Mutations in a minibinder designed against Coxiella burnetii lumazine synthase

The target was 6,7-dimethyl-8-ribityllumazine synthase from Coxiella burnetii.

Target sequence: MTESSFKLAIVVSQFNRAVTEKLLNGVLQRLTELGVQANQIKTVWVPGAVEIPLLAKRLAKSKHYQAVVCLGAVIRGETDHYNYVCQQVSFGCQQVALEYEVPIIFGVLTTTTKEQAFARAGGERGNKGADWADAAVSMIKLMKEIEITDE

Starting binder sequence: SRARRARREALEARLGYLIFKNATSTVLEYLRDNGQEEEAAEYRRQRQDLVLARIGRSPRIRRFLRRLFAAS

Computed backbone of the complex, before any changes:
């Protein structure tokens, strides 16, 4: 299948693991529904959201992966530098995507409370991981379309 | 060849737009939900400018990008 011709990496933050594990499960479930096989997916764990851009850069630079999905949760009451962390990680991921032309899906929940994070990680508001899986596959298709047009 | 170049430029603009969207949506949603509209607008402009600087090399790509940004 054409979907089996690409590889996808998932970078998951260990910080707020209860939330990020649920996000990971949402991503994996949706990727299965989209026909992506387990051998097409590499999962890498990092200590916290701040480490995400470093790993995303290494994975993008390798050119082995057609997209990287980054999963994290940053909750306002857990750090004195909440705004800085959110903006730093978001900026880093955008820079990596632009520099290496590898889709980076910024799947880091940024909420005021842990309850709000859980609501979006398999709770009453669904699982944002599914949306991010859809975004990753959509971006992979766009990159293939660009490649064909360049030929 | 003109049609192919136009399609390539449209795809490039779409790529730039989606890179911006994928990097910023959760932060923008958070800022707006907390009533921080001016900070959200500044964050949005800063990140759109980053895309324009990196991908908006041709006037046509830049125009397509600005259209996509305005519609979002």
């Amino acid at each position: 299948m054409t979907e089996s011709s690409f590889k996808l990496a998932i970078v998951v933050s260990q910080f707020n693991r209860a939330v990020t594990e649920k996000l990971l499960n949402g991503v994996l479930q949706r990727l299965t529904e989209l026909g992506v096989q387990a051998n097409q997916i590499k999962t890498v764990w990092v200590p916290g959201a701040v480490e995400i851009p470093l790993l995303a850069k290494r994975l993008a630079k390798s050119k082995h992966y057609q997209a990287v999905v980054c999963l994290g949760a940053v909750i306002r009451g857990e750090t004195d530098h909440y705004n800085y962390v959110c903006q730093q990680v978001s900026f880093g991921c955008q820079q990596v995507a632009l520099e290496y032309e590898v889709p980076i899906i910024f799947g880091v929940l940024t909420t005021t409370t842990k309850e709000q994070a859980f609501a979006r990680a398999g709770g009453e508001r669904g699982n944002k991981g599914a949306d991010w899986a859809d975004a990753a596959v959509s971006m992979i298709k766009l990159m293939k379309e660009i490649e064909i047009t360049d030929e | 060849s003109r049609a192919r170049r136009a399609r390539r430029e449209a795809l490039e603009a779409r790529l730039g737009y989606l890179i911006f969207k994928n990097a910023t949506s959760t932060v923008l949603e958070y800022l707006r939900d907390n009533g921080q509209e001016e900070e959200a607008a500044e964050y949005r402009r800063q990140r759109q400018d980053l895309v324009l600087a990196r991908i908006g090399r041709s006037p046509r790509i830049r125009r397509f990008l600005r259209r996509l940004f305005a519609a979002s």

All structures and binding effects described here were predicted by computation, and none was measured.

(1) The first candidate combined p.Arg8Lys, p.Leu11Ala and p.Arg54Leu. In the binder's first helix, Arg8 had formed a salt bridge with target Asp150, and Leu11 had rested against target Glu145 and Ile146; Arg54, in the second helix, had touched target Leu98. Predicted binding was greatly reduced, and the starting design remained the current lead. No reliable complex emerged. Loss of leucine's hydrophobic bulk may have contributed, but the mutations were not tested separately.

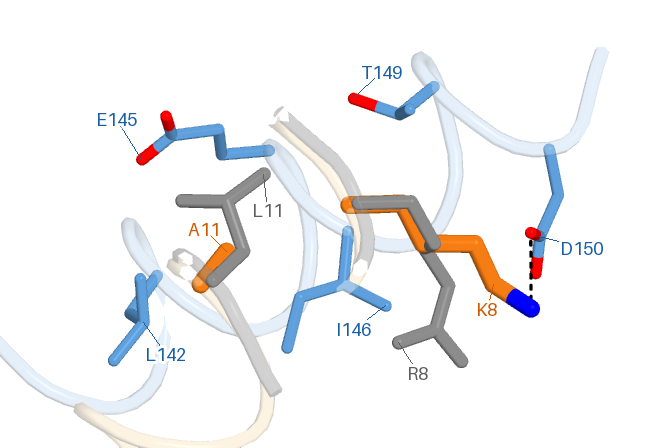
Mutations p.Arg8Lys and p.Leu11Ala near target Glu145, Ile146 and Asp150, with old side chains gray, new ones orange and target residues blue. In every panel, a dashed line is a polar contact in that particular model; the text follows the consensus of the predictions, so the two can differ.

(2) Here p.Arg8Lys accompanied p.Leu15Phe and p.Leu18Pro. Binder Leu15 had nestled against target Leu142, Met143 and Ile146, and binder Leu18 against target Met139. This candidate was expected to be a far weaker binder and was dropped. Its placement was uncertain. Proline lacks the amide hydrogen needed within a helix and may have distorted the binder beside this hydrophobic patch.

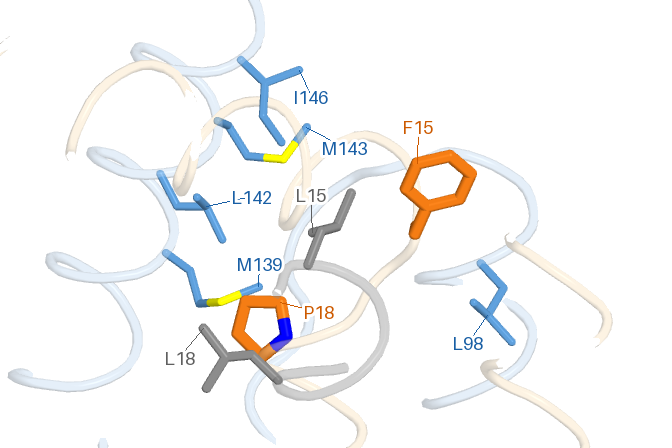
Mutations p.Leu15Phe and p.Leu18Pro, overlaid on the earlier pose, near target Met139, Leu142, Met143 and Ile146.

(3) The single mutation p.Tyr43Phe removed a hydroxyl from the second helix, where tyrosine had leaned on target Gln87 and hydrogen-bonded to target Ser90. Predicted binding was improved, and this candidate became the current lead. Phenylalanine kept the Gln87 contact without the hydrogen bond, suggesting that the hydroxyl had not repaid the cost of shedding its water.

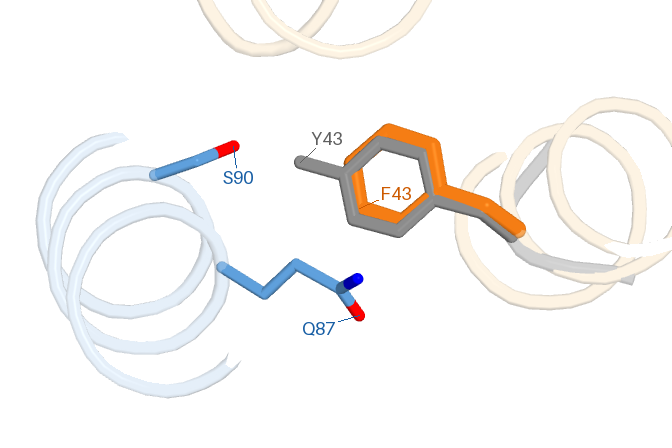
Mutation p.Tyr43Phe beside target Gln87 and Ser90.

(4) Next came p.Leu15Val, p.Ile19Val and p.Arg54Leu. Binder Leu15 had covered the patch around target Met143, and Ile19 had touched target Ala97 and Leu98; binder Arg54 had hydrogen-bonded to the Leu98 backbone in the current lead. Predicted affinity was much lower, so none was kept. Both valines retained the earlier partners, while Leu54 still touched Leu98 but lost the hydrogen bond. That loss, or looser filling by the smaller valines, could have been responsible.

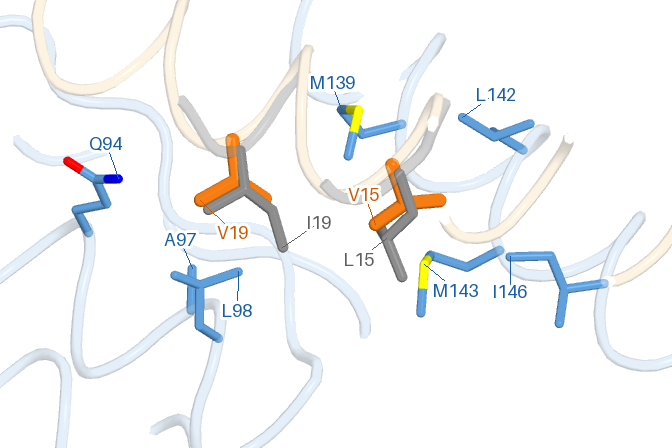
Mutations p.Leu15Val and p.Ile19Val with target Ala97, Leu98, Leu142, Met143 and Ile146.

(5) Mutations p.Arg14Tyr, p.Leu15Glu and p.Glu29Asn all fell in the first helix. Binder Arg14 had grazed target Leu142, Leu15 had occupied the adjoining hydrophobic patch, and Glu29 had paired with target Lys128. The candidate was predicted to bind far more weakly and was discarded. No dependable pose was found. A carboxylate among nonpolar residues and the removal of a salt bridge were both plausible causes.

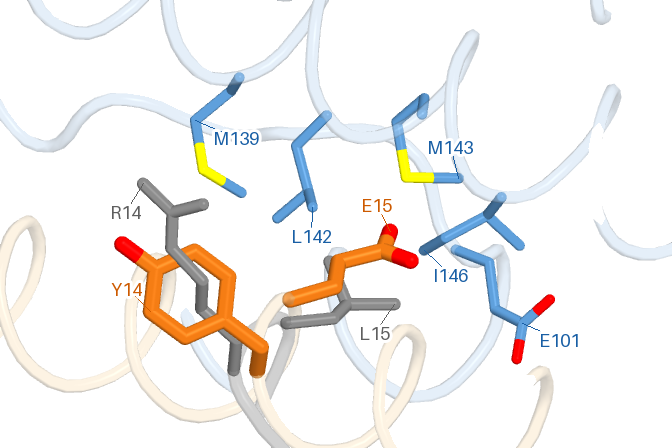
Mutations p.Leu15Glu and p.Arg14Tyr, superimposed on the earlier pose, near target Leu142, Met143 and Ile146.

(6) Mutation p.Ala23Lys was tested alone. The binder's alanine had sat against target Gln94, with a backbone hydrogen bond to target Ser90. Predicted binding was sharply reduced, leaving the current lead in place. The complex could not be modelled reliably, probably because so close an approach to the target left little room for a long, charged side chain.

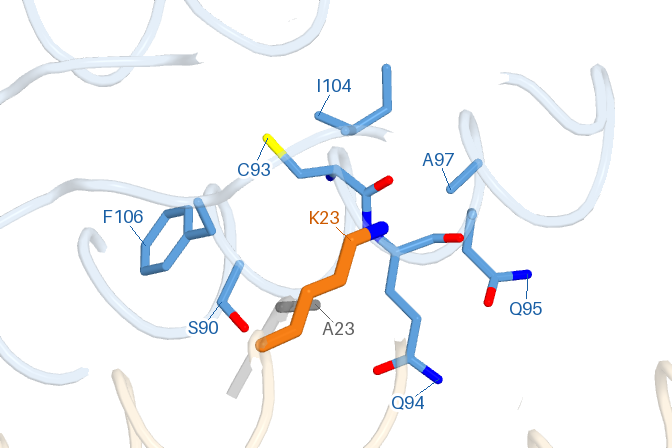
Mutation p.Ala23Lys, overlaid on the earlier pose, among target Ser90, Cys93, Gln94 and Phe106.

(7) In the second helix, p.Arg47Phe replaced an arginine that had lain along target Ser90, Phe91 and Gln94 and hydrogen-bonded to Ser90, Gln94 and the target's Gln87 backbone. A much weaker binder was expected, and the mutation was rejected. Phenylalanine kept the packing without the hydrogen bonds, and binder Ile19 lost its hold on target Ala97 and Leu98. The rigid ring may have shifted the binder where a flexible chain could adapt.

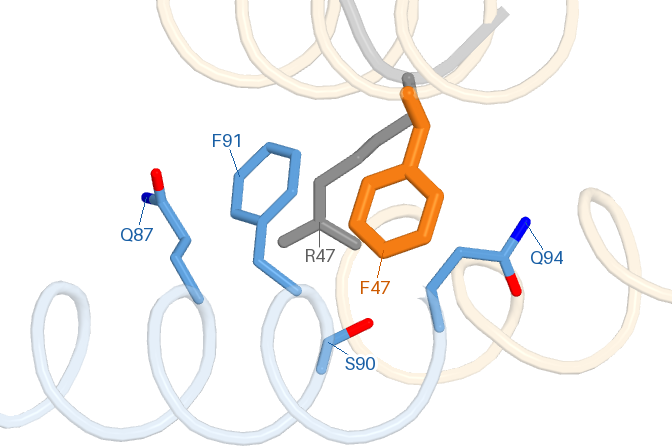
Mutation p.Arg47Phe beside target Gln87, Ser90, Phe91 and Gln94.

(8) Mutation p.Val27Thr exchanged a methyl for a hydroxyl at a first-helix position touching target Phe106. Predicted binding was essentially unchanged, and valine was retained. Threonine only skimmed target Gln87 and Phe106, while binder Tyr30 and Gln36 gained contacts with target Arg76. These small changes may have offset one another.

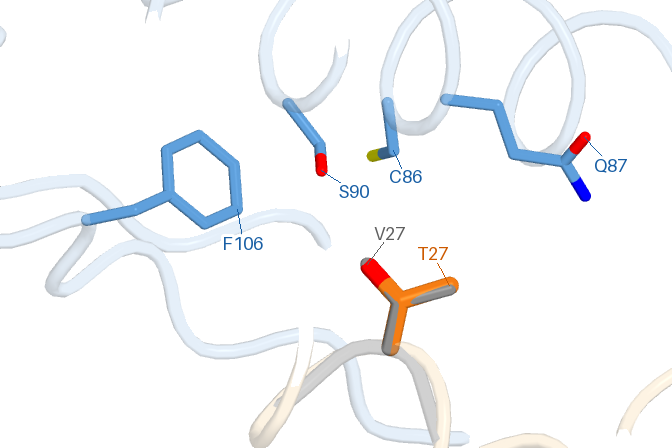
Mutation p.Val27Thr near target Gln87 and Phe106.

(9) This candidate carried p.Leu18Tyr, p.Ile19Met and p.Arg54Leu. Binder Leu18 had touched target Met139, Ile19 had touched target Ala97 and Leu98, and Arg54 had bonded to the Leu98 backbone. Predicted affinity was far lower, and the current lead stood. Tyr18 stayed on Met139 and Met19 reached further, to target Glu101 and Pro103. However, the hydrogen bond at position 54 disappeared, as did the contacts of binder Asn34 with target Thr112 and binder Ile55 with Leu98, suggesting a less favorable seating overall.

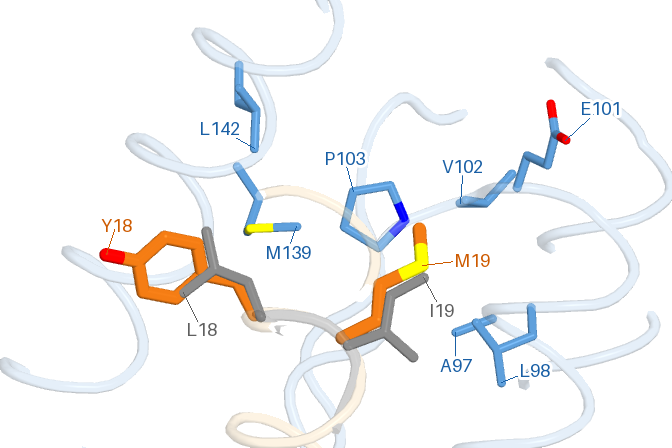
Mutations p.Ile19Met and p.Leu18Tyr with target Ala97, Leu98, Pro103 and Met139.

(10) Mutations p.Asn22Tyr, p.Thr26Glu and p.Leu50Ala were introduced together. Binder Asn22 had touched target Ile105 and shared a backbone hydrogen bond with target Phe106. Binder Thr26 had bonded to the target's Val108 backbone and touched Trp132, and binder Leu50 had rested on target Phe91. The candidate was predicted to bind more tightly and became the current lead. Tyr22 kept the earlier contacts and extended to target Ala135 and Met139. Glu26 lay against target Phe106, Val108 and Trp132 and formed a salt bridge with target Lys128, whereas Ala50 made little contact. Added nonpolar coverage and charge pairing probably outweighed the lost leucine, although their shares were not resolved.

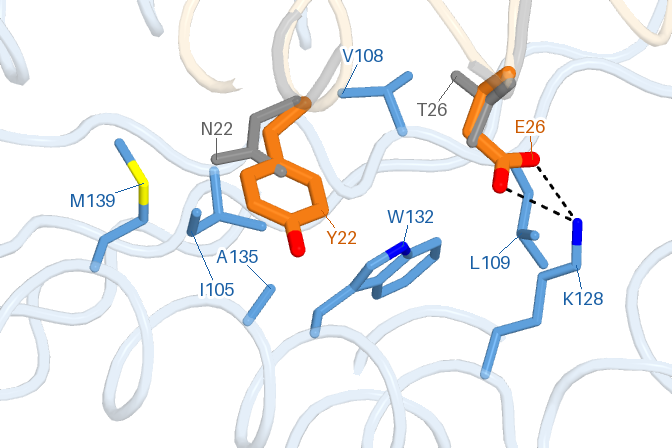
Mutations p.Thr26Glu and p.Asn22Tyr with target Ile105, Lys128, Trp132, Ala135 and Met139.

(11) The next set was p.Ala23Gln, p.Tyr30Arg and p.Phe43His. Binder Ala23 had adjoined target Ser90 and Gln94, and Phe43 had touched target Gln87. Binder Tyr30 had packed against target Tyr82, Thr110 and Thr111 and hydrogen-bonded to target Arg76. Predicted binding was severely reduced, and the set was abandoned. With no trustworthy structure, the cause remained open: glutamine may have been too long for position 23, or the new arginine repelled by Arg76.

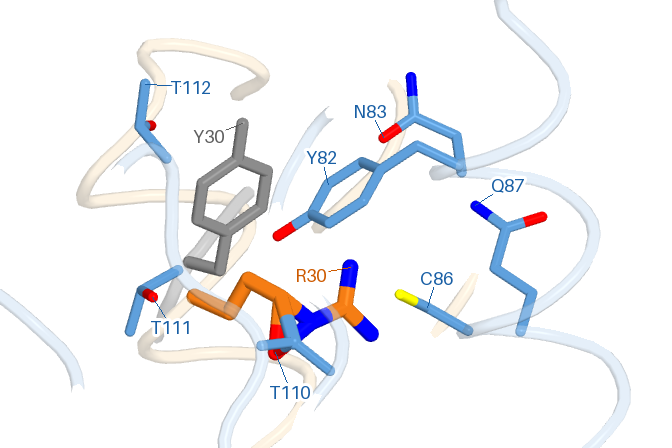
Mutation p.Tyr30Arg near target Tyr82, Thr110 and Thr111.

(12) Mutations p.Arg8Asp, p.Leu11Tyr and p.Glu26Trp altered the binder's partners for target Asp150, Ile146 and Lys128, respectively. This candidate was expected to be a much weaker binder and was not carried forward. Its binding mode was unresolved. Neither former salt bridge was chemically possible, and Asp8 would have faced a like charge, which may explain the result.

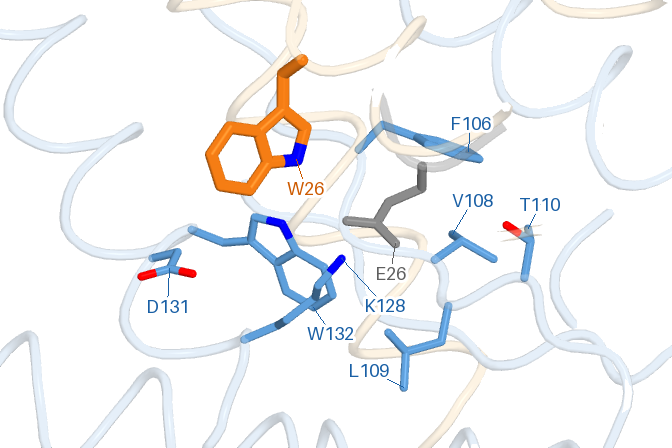
Mutation p.Glu26Trp, superimposed on the earlier pose, near target Val108, Lys128 and Trp132.

(13) Here p.Arg7Ile and p.Glu26Lys were combined with the reversion p.Ala50Leu. Binder Arg7 had brushed target Thr149, Ala50 had made slight contact around target Gln94, and Glu26 had paired with target Lys128. Predicted affinity was much lower, so the current lead was kept. No convincing complex was obtained. Reversing the charge beside Lys128 was a likely contributor, though it was not isolated.

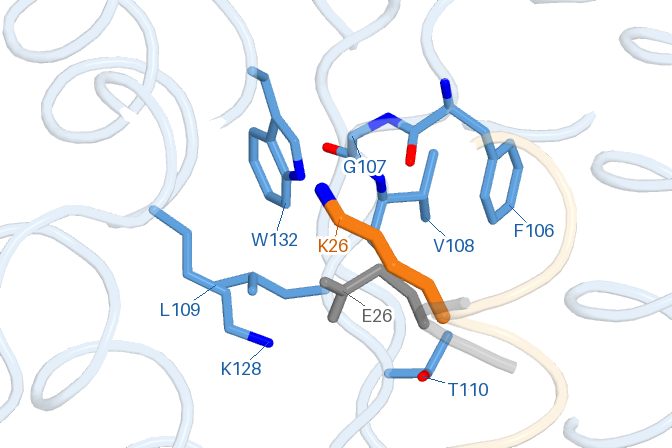
Mutation p.Glu26Lys, overlaid on the earlier pose, near target Lys128 and Trp132.

(14) This candidate comprised p.Arg14Met, p.Tyr30Ile and p.Arg54Glu. Binder Arg14 had touched target Leu142, Tyr30 had lain against target Tyr82, Thr110 and Thr111, and Arg54 had bonded to the target's Leu98 backbone. It was predicted to bind far more weakly and was set aside. The pose was again uncertain. Isoleucine offered neither a flat ring nor a polar group, and glutamate could not donate arginine's hydrogen bond; either might have mattered.

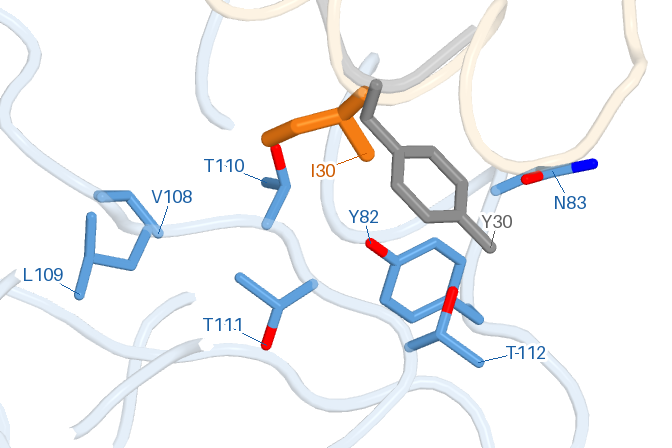
Mutation p.Tyr30Ile, placed on the earlier pose, near target Tyr82, Thr110 and Thr111.

(15) Mutations p.Ala23Asn, p.Tyr30His and p.Arg47Met spanned the first and second helices. Binder Ala23 had contacted target Ser90 and Gln94, Tyr30 had engaged target Arg76 and the Tyr82 region, and Arg47 had lain along target Phe91 and Gln94. Predicted binding was improved, making this the current lead. Asn23 added packing against target Cys93 and Phe106 and a hydrogen bond to the target's Ile104 backbone. His30 preserved the ring contacts and traded the Arg76 bond for bonds to Tyr82 and the target's Thr110 backbone, while Met47 kept arginine's contacts. Compact polar groups able to reach the target's backbone probably helped, but no single mutation could be credited.

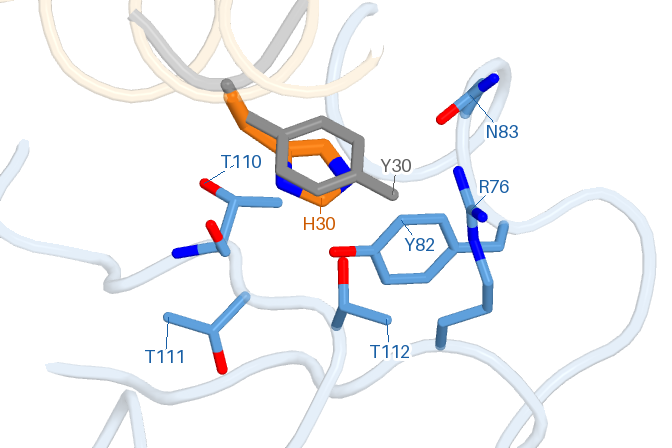
Mutation p.Tyr30His with target Arg76, Tyr82, Thr110 and Thr111.

(16) In the first helix, p.Leu11Tyr, p.Ile19Met and p.Phe20Thr were combined. Binder Leu11 had touched target Glu145 and Ile146, Ile19 had touched target Ala97 and Leu98, and Phe20 had grazed target Gln94. Predicted affinity was far lower, and none was adopted. Thr20 hydrogen-bonded to Gln94, but Met19 moved off Leu98 and Tyr11 shifted toward target Thr149. Binder Arg7 lost its salt bridge to Glu145 and Arg8 lost packing, suggesting that this end of the helix had been displaced.

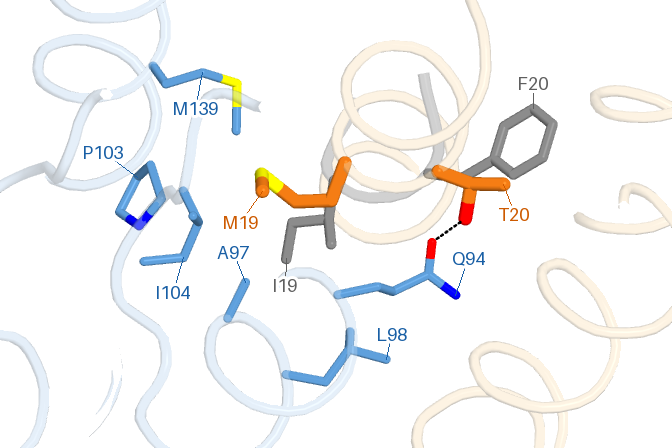
Mutations p.Ile19Met and p.Phe20Thr near target Gln94, Ala97, Leu98 and Pro103.

(17) Next were p.Leu31Phe, p.Gln36Glu and p.Glu42Arg. Binder Leu31 had lightly touched target Asn83 and Gln87, the loop residue Gln36 had hydrogen-bonded to Asn83, and Glu42 had lacked a consistent partner. Predicted binding was about the same, so the current lead remained. Phe31 packed against Asn83 and Gln87, Glu36 added a salt bridge to target Arg76, and Arg42 stayed unengaged. Binder His30 lost contact with target Thr111, possibly offsetting these gains.

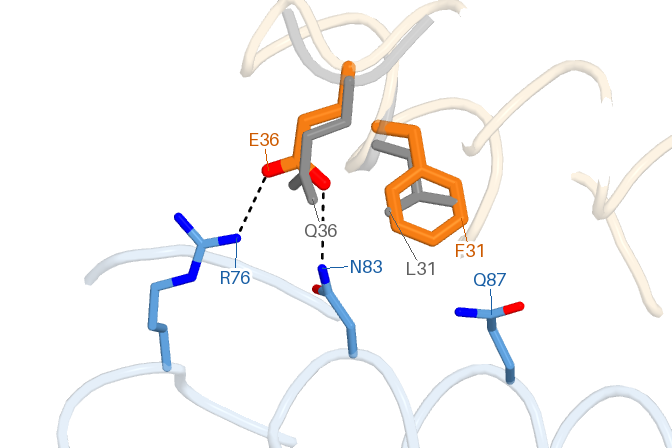
Mutations p.Leu31Phe and p.Gln36Glu with target Arg76, Asn83 and Gln87.

(18) Mutation p.Gln36Glu was then tested alone, replacing the binder amide that had bonded to target Asn83. No appreciable change in affinity was predicted, and glutamine was retained. Glutamate only brushed Asn83 and target Arg76, suggesting that the earlier salt bridge was not a dependable anchor.

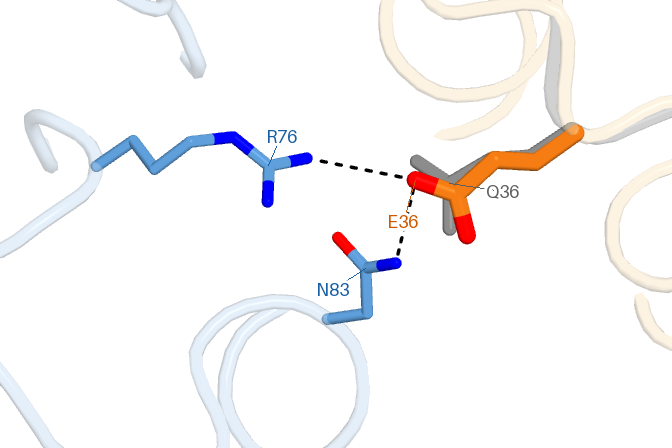
Mutation p.Gln36Glu near target Arg76 and Asn83.

(19) Mutation p.Phe20Ile replaced a first-helix ring that had made only glancing contact with target Gln94. Predicted binding was reduced, and phenylalanine was kept. Isoleucine's contact was equally slight, so direct interactions did not explain the result. Binder Ile19 lost target Ala97 and binder Ile55 lost target Leu98, hinting that the ring had helped position its neighbors.

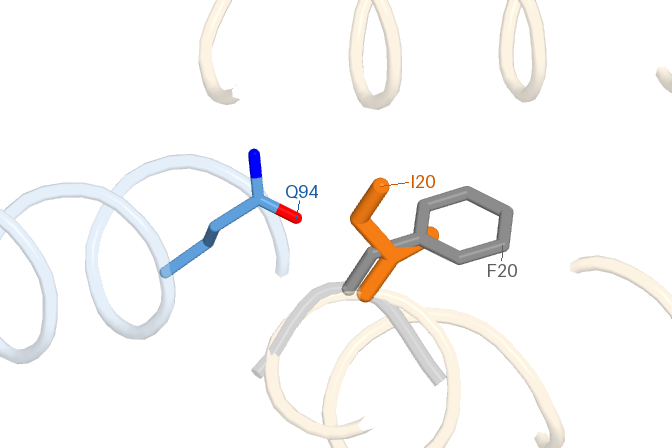
Mutation p.Phe20Ile beside target Gln94.

Candidate 15 was the best design overall and was predicted to bind far more tightly than the starting design, with a confidently modelled interface. It carried p.Asn22Tyr, p.Ala23Asn, p.Thr26Glu, p.Tyr30His, p.Phe43Tyr's reverse (p.Tyr43Phe), p.Arg47Met and p.Leu50Ala.

Final binder sequence: SRARRARREALEARLGYLIFKYNTSEVLEHLRDNGQEEEAAEFRRQMQDAVLARIGRSPRIRRFLRRLFAAS

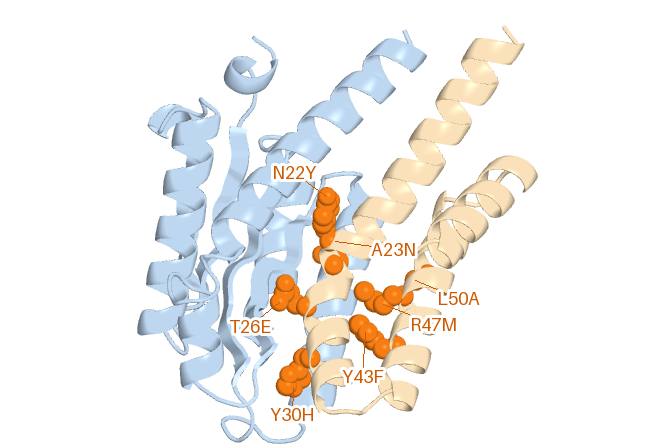
The final complex, with the target pale blue, the binder pale orange and side chains differing from the start shown as orange spheres.

The predictions favored a first helix with aliphatic side chains at binder positions 11, 15, 18 and 19, covering target Ile146, Met143, Leu142, Met139, Leu98 and Ala97. Further along, they favored tyrosine at 22 against target Ile105 and Ala135, a short amide at 23 reaching the target's Ile104 backbone, and a polar ring at 30 beside target Tyr82. The preferred charges were acidic at binder positions 26 and 29 for target Lys128, and basic at 7 and 8 for target Glu145 and Asp150. In the second helix, phenylalanine at 43, a flexible chain at 47 and arginine at 54 suited target Gln87, Phe91 and Leu98, respectively. Most of these preferences rested on combined mutations and were therefore tentative.

The clearest things to avoid, each predicted to weaken binding on its own, were lysine at binder position 23, phenylalanine at 47 and isoleucine at 20. Combinations that reversed a paired charge, put proline or a carboxylate in the hydrophobic stretch, or resized its side chains were also disfavored.